Substitutions in an antibody Fv against signal peptidase I

The target was signal peptidase I from Actinomycetota: MLPLRRFVVDEDSMVPALHAGDRLIGLRMRTPRRGAIVCFPHPNRDDFWLVKRIMATPGDDVEIRNGDLSVNGRPSRDLKEDLRPLEPDGRWEVGSGEMFVLSDAHHSTRADSRKYGPVPIRGSYRVIGRTG

The starting Fv, with heavy chain (HC) and light chain (LC) each numbered sequentially: VH: EVQLQESGPSLVKPSQTLSLTCSVTGDSVTNDVWSWIRKFPGNKLEYMGYILFNGSTYYHPSLKSRISITRDTSKNQYYLQLNSVTTEDTATYYCARNDDDYWGQGTSVTVSS VL: DIVLTQSPATLSVTPGDSVSLSCRASQSVDKELHWYQQKSHESPRLLIKYADELESGIPSRFSGSGSGTDFTLSINSVETEDFGMYFCQQSVSLPVTFGGGTKLEIK

Predicted starting complex, target first:
Amino acid sequence: MLPLRRFVVDEDSMVPALHAGDRLIGLRMRTPRRGAIVCFPHPNRDDFWLVKRIMATPGDDVEIRNGDLSVNGRPSRDLKEDLRPLEPDGRWEVGSGEMFVLSDAHHSTRADSRKYGPVPIRGSYRVIGRTG
Amino acid sequence: EVQLQESGPSLVKPSQTLSLTCSVTGDSVTNDVWSWIRKFPGNKLEYMGYILFNGSTYYHPSLKSRISITRDTSKNQYYLQLNSVTTEDTATYYCARNDDDYWGQGTSVTVSS
Amino acid sequence: DIVLTQSPATLSVTPGDSVSLSCRASQSVDKELHWYQQKSHESPRLLIKYADELESGIPSRFSGSGSGTDFTLSINSVETEDFGMYFCQQSVSLPVTFGGGTKLEIK
């Protein structure tokens, strides 16, 4: 057994980077990196997984304000362009063992750190590629 | 059904390069993750490294200066090359797709003058 | 590297006995602990994945338990085909590592 896991993308929150039906391989992640795509367990649903982009890592201060994302007071370089402003406004501090994640298509769903806050790194997998 | 088969020399002299082939049937080496594992005398298992579907590799840190894992997609094979072998490299070598528990039968390699 | 210590090194039993094999990790591996069987002249065979998930085609007399650092493989009513080597393996980090094994042998 390797610290690898296979995933099948079941929705379009990560378009255009990932599409429904894509098959992924993830590597068990211990150190999150901004801009990486991660698969992680849903905070409140057993045996349910989400796929999102890491926007911030432990020790970071995250703010959504007036449609913009900032990390430690600087505009995020990892926010993907969308036709609509990023919503809702909010502020989060990323604790030890946590990461702040967003959908690339942040418009089509808010099932990310805007809803759950920072999510655990433990049990997550960094997407290292697509198969097939 | 996925099947893996190791092939290569059973005897290699010290300081030479050990070269092994894994032949894969029932799946493509351009899918998934493909591993090399060895078992030393005395039943010690060591994970050596892998090659991914996209050609990227991982190597055990203790072997990184001497190991190479490659593939030939046209032959549906992947390979182990271990340089500068010593008697401590005497082992049974396995190729595997081990997330789904597909192992080759193993090939015994002795490093001896 | 994460060290896995298996005990006992050898376990001599009569068919029909129930047994437990221990694996201890040098640091937490969560539930990323797997059990393999290897009989003479065969390749390793996965029995239990993620501490307690029975692999498809493995008899229900095999079970696993544990989390963190202490893990157990149990065989309820050992059968003659069960004799051989048993290895634990962690997959929480690269390089993945194996325990030194427990030999299950006929008494």

Every structure and effect described here is a model's prediction, and none was tested experimentally.

Round 1. HC Phe53Glu was classed as affinity-enhancing in the prediction, relative to the starting design. In CDR-H2, the phenylalanine had rested against target Ile25, Gly129, Arg130 and Thr131. Glutamate kept the Thr131 contact and formed a salt bridge with target Arg6, which suggested that charge pairing was worth more here than a broad aromatic surface. Elsewhere, HC Tyr50 reached target Leu4, HC Leu52 reached Ile25, and the hydrogen bond to target Arg30 passed from LC Ser93 to the backbone of LC Ser28. This variant became the reference, the best design so far and the basis for further substitutions.

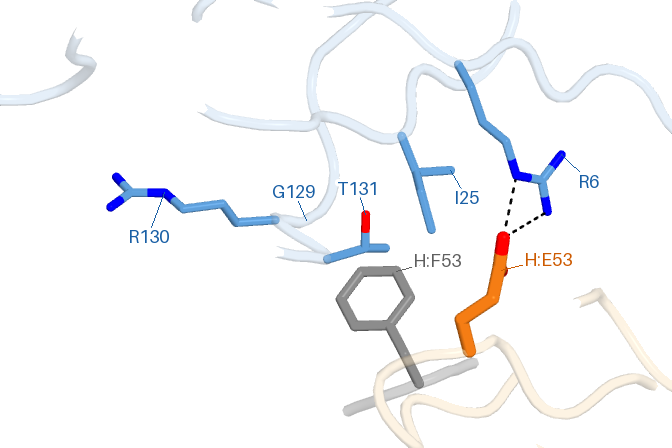
HC Phe53Glu, with the old side chain in gray, the new one in orange, and target Arg6, Ile25, Gly129, Arg130 and Thr131 in blue. In every panel, a dashed line is a polar contact in that particular model; the discussion ignores those that don't recur across predictions.

Round 2. What LC Tyr50Asn and LC Val96Asn together produced was far weaker predicted binding. Tyr50 in CDR-L2 had lain against target Met1, and Val96 in CDR-L3 against target Leu2 and Pro3. The variant could not be placed reliably on the target, so its contacts were unknown. Polar amides plausibly made a poor lining for this hydrophobic N-terminus, though neither substitution was examined alone. Both were dropped.

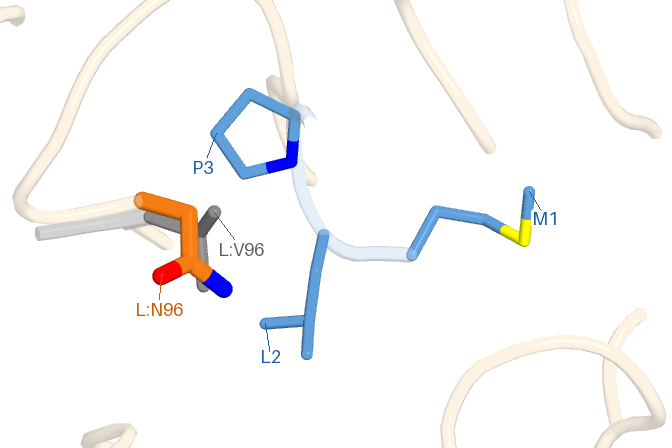
LC Val96Asn with target Met1, Leu2 and Pro3.

Round 3. For HC Asn54Ser with LC Val92Gly, the computed verdict was binding greatly weakened relative to the reference. Asn54 in CDR-H2 had hydrogen-bonded to the backbone of target Arg130, while Val92 in CDR-L3 had leaned on target Arg28 and Arg30. No dependable model of the complex emerged. Serine may have been too short for that bond, and glycine may have removed useful surface and loosened the loop. The reference stood.

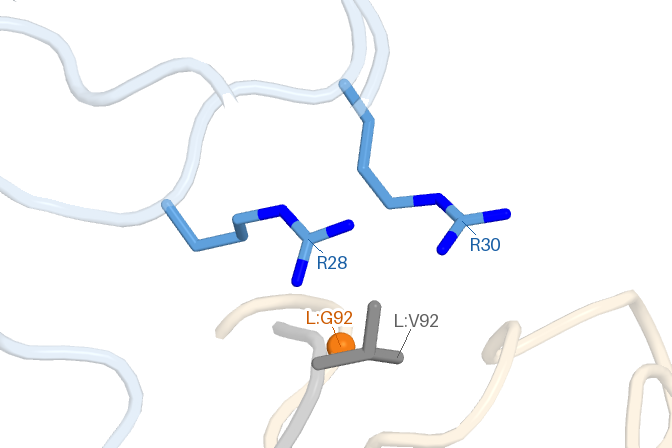
LC Val92Gly with target Arg28 and Arg30.

Round 4. Following HC Asp99Leu and LC Ser93Tyr, the binder was expected to hold the target about as tightly as the reference did. Asp99 in CDR-H3 had only grazed target Met1, whereas leucine packed against Met1 and Leu2. Ser93 in CDR-L3 had brushed target Pro3 and Arg30, whereas tyrosine lay against Arg30. However, HC Tyr50 lost target Leu2, LC Val92 lost Arg28, and LC Ser28 lost its bond to Arg30. Gains and losses may have cancelled, and the pair was not kept.

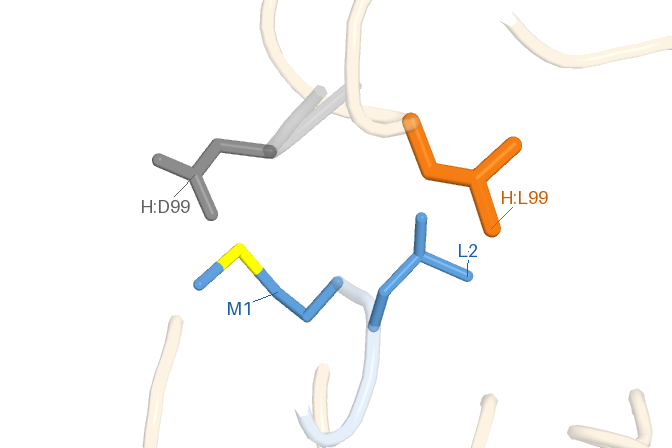
HC Asp99Leu with target Met1 and Leu2, the earlier binder superimposed on the new pose.

Round 5. Predicted binding with LC Ser28Asp and LC Ser93Gln improved. At position 28 in CDR-L1, aspartate preserved the backbone hydrogen bond to target Arg30 and added a salt bridge with target Arg122. At position 93, the longer glutamine turned a marginal contact into a hydrogen bond with Arg30. HC Val33 lost its contact with target Leu2. An acid and an amide both suited this arginine-rich patch, but their contributions could not be separated. Both entered the reference.

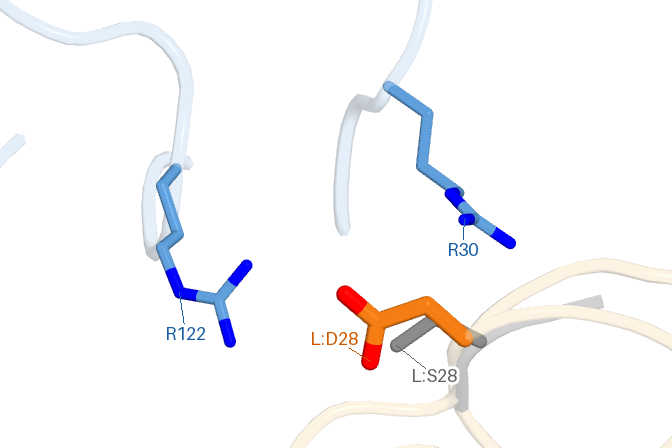
LC Ser28Asp with target Arg30 and Arg122.

Round 6. Binding was modelled for LC Ser91Thr, which hurt it. Serine in CDR-L3 had sat against target Met1 and Leu2, and threonine touched Pro3 as well. The contacts alone therefore did not explain the loss. One possibility was that the extra methyl group crowded a snug site around the target's N-terminus. Serine was retained.

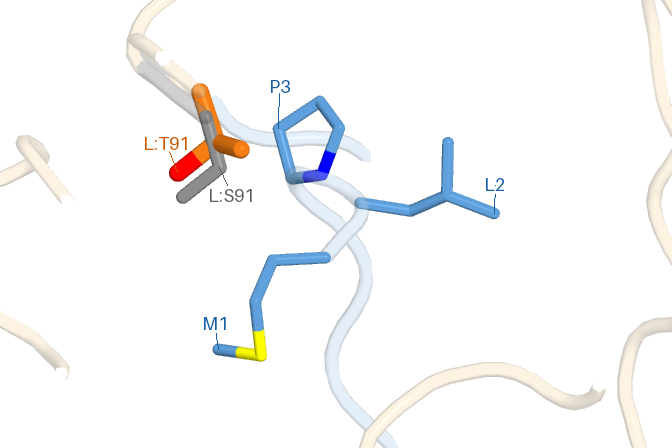
LC Ser91Thr with target Met1, Leu2 and Pro3.

Round 7. HC Asn31Ser fell into the affinity-neutral class by computation. Neither asparagine nor serine at this CDR-H1 position made lasting contact with the target, so exchanging one small polar residue for another presumably left the interface undisturbed. The substitution was not adopted.

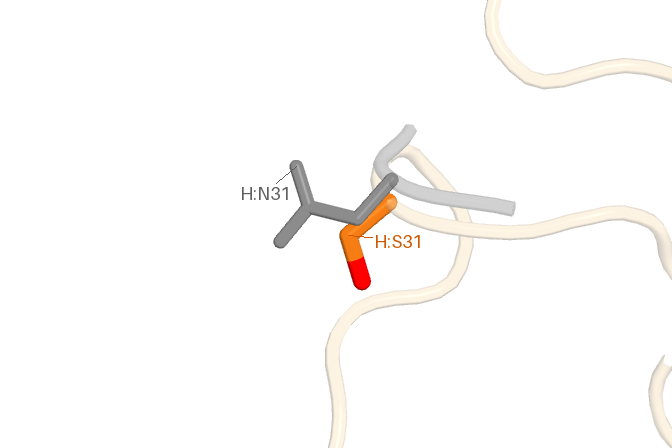
HC Asn31Ser, with no target residue near enough to be drawn.

Round 8. HC Leu52Gly combined with LC Asp28Thr yielded much weaker binding in the model. Leu52 in CDR-H2 had packed against target Ile25, and Asp28 had engaged target Arg30 through its backbone and Arg122 through its charge. The variant's position on the target was uncertain. Glycine offered no hydrophobic side chain and threonine no negative charge, so either loss, or both, could have been responsible. The reference was unchanged.

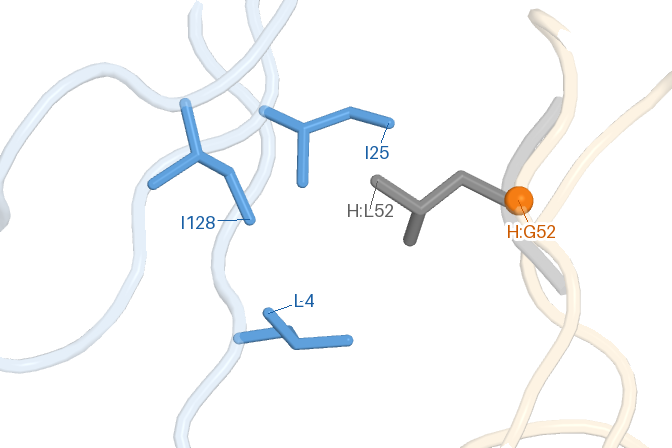
HC Leu52Gly with target Leu4, Ile25 and Ile128, the variant superimposed on the earlier design's pose.

Round 9. For LC Asp30Glu, the call was predicted binding essentially unchanged from the reference. Both acids at this CDR-L1 position formed salt bridges with target Arg28 and Arg122 and packed against Arg122, although LC Val92 lost its Arg28 contact in the variant. The flexible arginines apparently accommodated the extra methylene. Aspartate stayed in the reference.

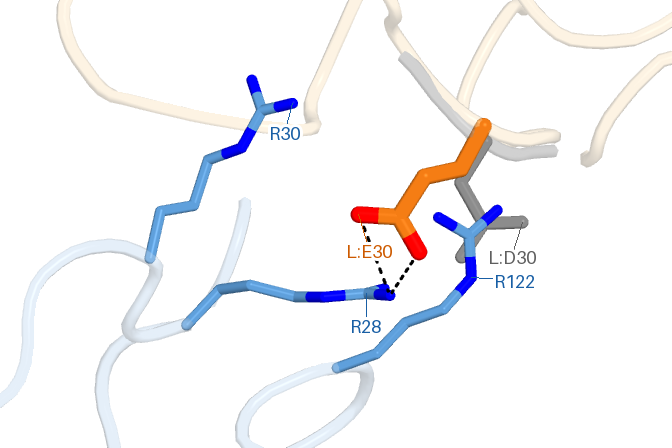
LC Asp30Glu with target Arg28, Arg30 and Arg122.

Round 10. After HC Asp100Met and LC Asp30Glu, the binder was predicted to grip the target more tightly. Asp100 in CDR-H3 had made no consistent contact, whereas methionine packed against target Met1. Glu30 again kept the salt bridges to target Arg28 and Arg122. HC Asp99 gained a backbone-to-backbone hydrogen bond with Met1, HC Val33 regained target Leu2, and HC Asn54 reached Ile25, while HC Tyr50 lost Leu2 and LC Val92 lost Arg28. Since Asp30Glu alone had been neutral, the gain probably came from placing a flexible, nonpolar side chain beside Met1. Both substitutions joined the reference.

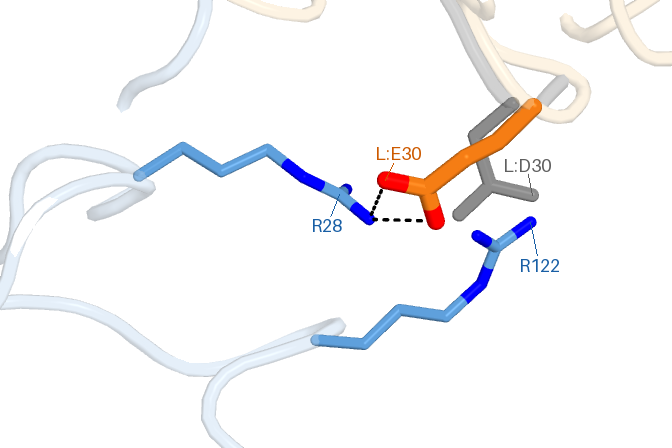
LC Asp30Glu with target Arg28 and Arg122.

Round 11. Computed binding with HC Asn54Leu and HC Asn98Phe worsened sharply. Leucine touched target Arg130 but gave up asparagine's hydrogen bond to that residue's backbone, along with the Ile25 contact. In CDR-H3, Asn98 had only skimmed target Leu2, and phenylalanine lay against Leu4 instead. HC Asp99 lost a hydrogen bond to the Leu2 backbone, HC Val33 lost Leu2, and HC Glu53 lost Ile25. The new hydrophobic contacts apparently did not repay these losses, and the pair was discarded.

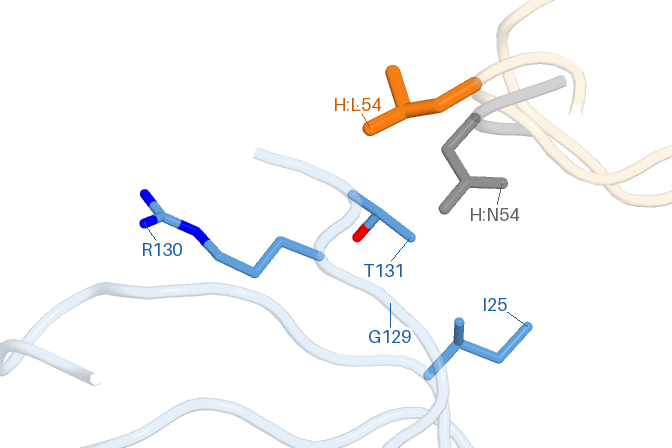
HC Asn54Leu with target Ile25, Gly129, Arg130 and Thr131.

Round 12. Binding was evaluated for HC Asp32Arg with LC Ser91Phe, a pair predicted to harm it severely. Asp32 in CDR-H1 had formed a salt bridge with target Arg6, and Ser91 had contacted target Met1 and Leu2. No convincing bound arrangement was found. Arginine could have repelled Arg6, and phenylalanine could have overfilled a site where even threonine had been unfavorable. Neither was carried forward.

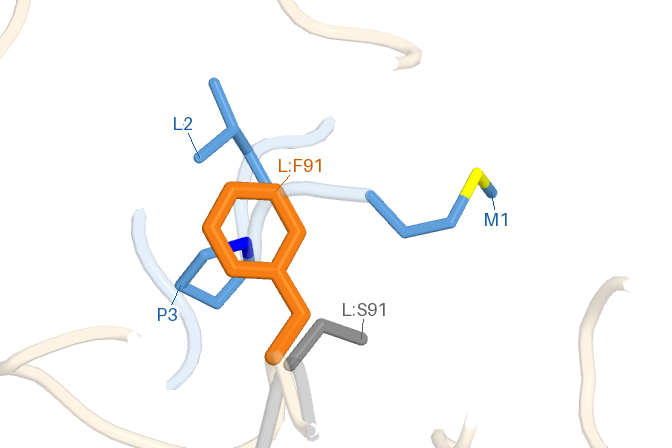
LC Ser91Phe with target Met1, Leu2 and Pro3, the variant superimposed on the earlier design's pose.

Round 13. HC Tyr50Asp with HC Asn98Glu was classed as strongly affinity-reducing in the prediction. Tyr50 in CDR-H2 had packed against target Leu4, whereas aspartate touched Leu2. Glu98 went well beyond asparagine's slight contact, packing against Leu2 and Leu4, forming a backbone-to-backbone hydrogen bond with Leu2, and pairing with target Arg6. Yet HC Glu53 and Asn54 both lost target Ile25, and HC Asp99 lost its bond to the Leu2 backbone. Placing two charges among leucines may have cost more than the salt bridge returned. The reference remained.

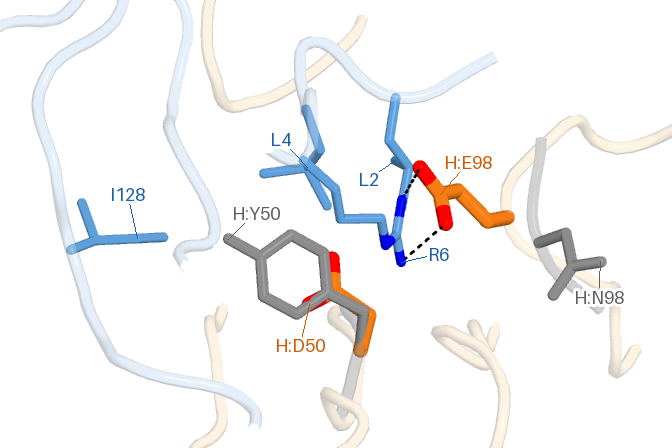
HC Asn98Glu and HC Tyr50Asp with target Leu2, Leu4, Arg6 and Ile128.

Round 14. What HC Asn31Ser and LC Glu32Tyr produced was weaker modelled binding. Position 31 again made no stable contact. In CDR-L1, tyrosine still packed against target Arg28 but could not reproduce glutamate's salt bridge, and HC Asn54 lost target Ile25. Because Asn31Ser had been neutral on an earlier reference, the missing charge at LC 32 was the likelier cause. The pair was set aside.

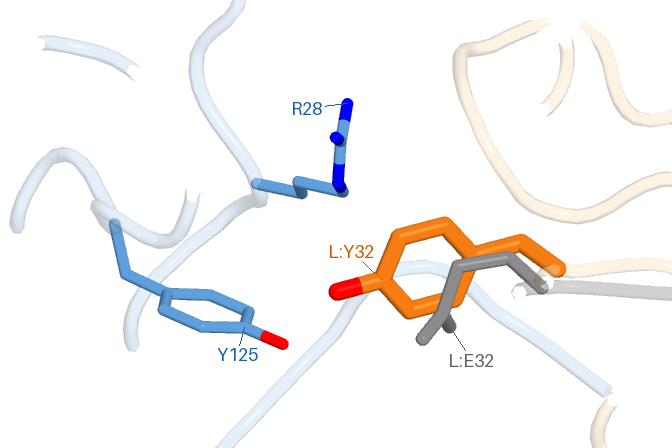
LC Glu32Tyr with target Arg28 and Tyr125.

The best design overall came from round 10 and carried HC Phe53Glu and Asp100Met with LC Ser28Asp, Asp30Glu and Ser93Gln. It was predicted to bind far better than the starting Fv, with a confidently modelled interface.

Its sequence was: VH: EVQLQESGPSLVKPSQTLSLTCSVTGDSVTNDVWSWIRKFPGNKLEYMGYILENGSTYYHPSLKSRISITRDTSKNQYYLQLNSVTTEDTATYYCARNDMDYWGQGTSVTVSS VL: DIVLTQSPATLSVTPGDSVSLSCRASQDVEKELHWYQQKSHESPRLLIKYADELESGIPSRFSGSGSGTDFTLSINSVETEDFGMYFCQQSVQLPVTFGGGTKLEIK

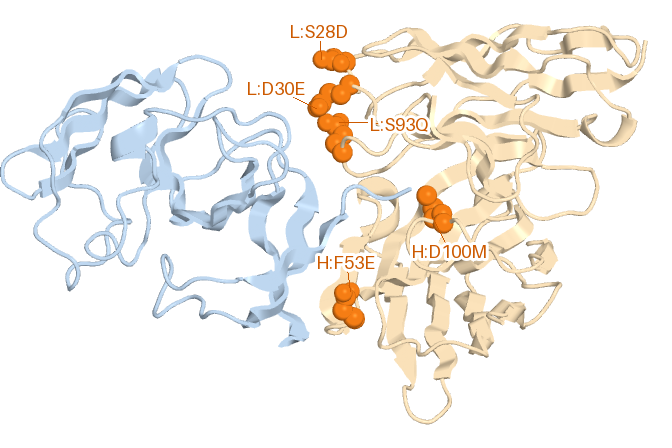
The whole final complex, with the target in pale blue, the binder in pale orange, and side chains that differ from the start as orange spheres.

The predictions favored a close, largely nonpolar enclosure for target Met1 through Leu4, supplied by HC Val33, Tyr47, Tyr50 and Met100 and LC Tyr50, Leu94 and Val96, with a small serine at LC 91. Hydrogen bonds from HC Asp99 and LC Tyr36 and Gln89 secured the backbone of that segment. For the target's arginines they favored acids: HC 32 and 53 toward Arg6, and LC 28, 30 and 32 toward Arg28 and Arg122, with either acid serving at LC 30. The favored design also placed LC Val92 and Gln93 against target Arg30, HC Leu52 against Ile25, and the amide of HC Asn54 toward the Arg130 backbone.

The predictions disfavored enlarging LC 91 and, mostly on the evidence of paired substitutions, removing or reversing those acidic charges, putting polar groups in place of the enclosure's hydrophobic residues, cutting packing residues back to glycine, and replacing HC Asn54 or Asn98.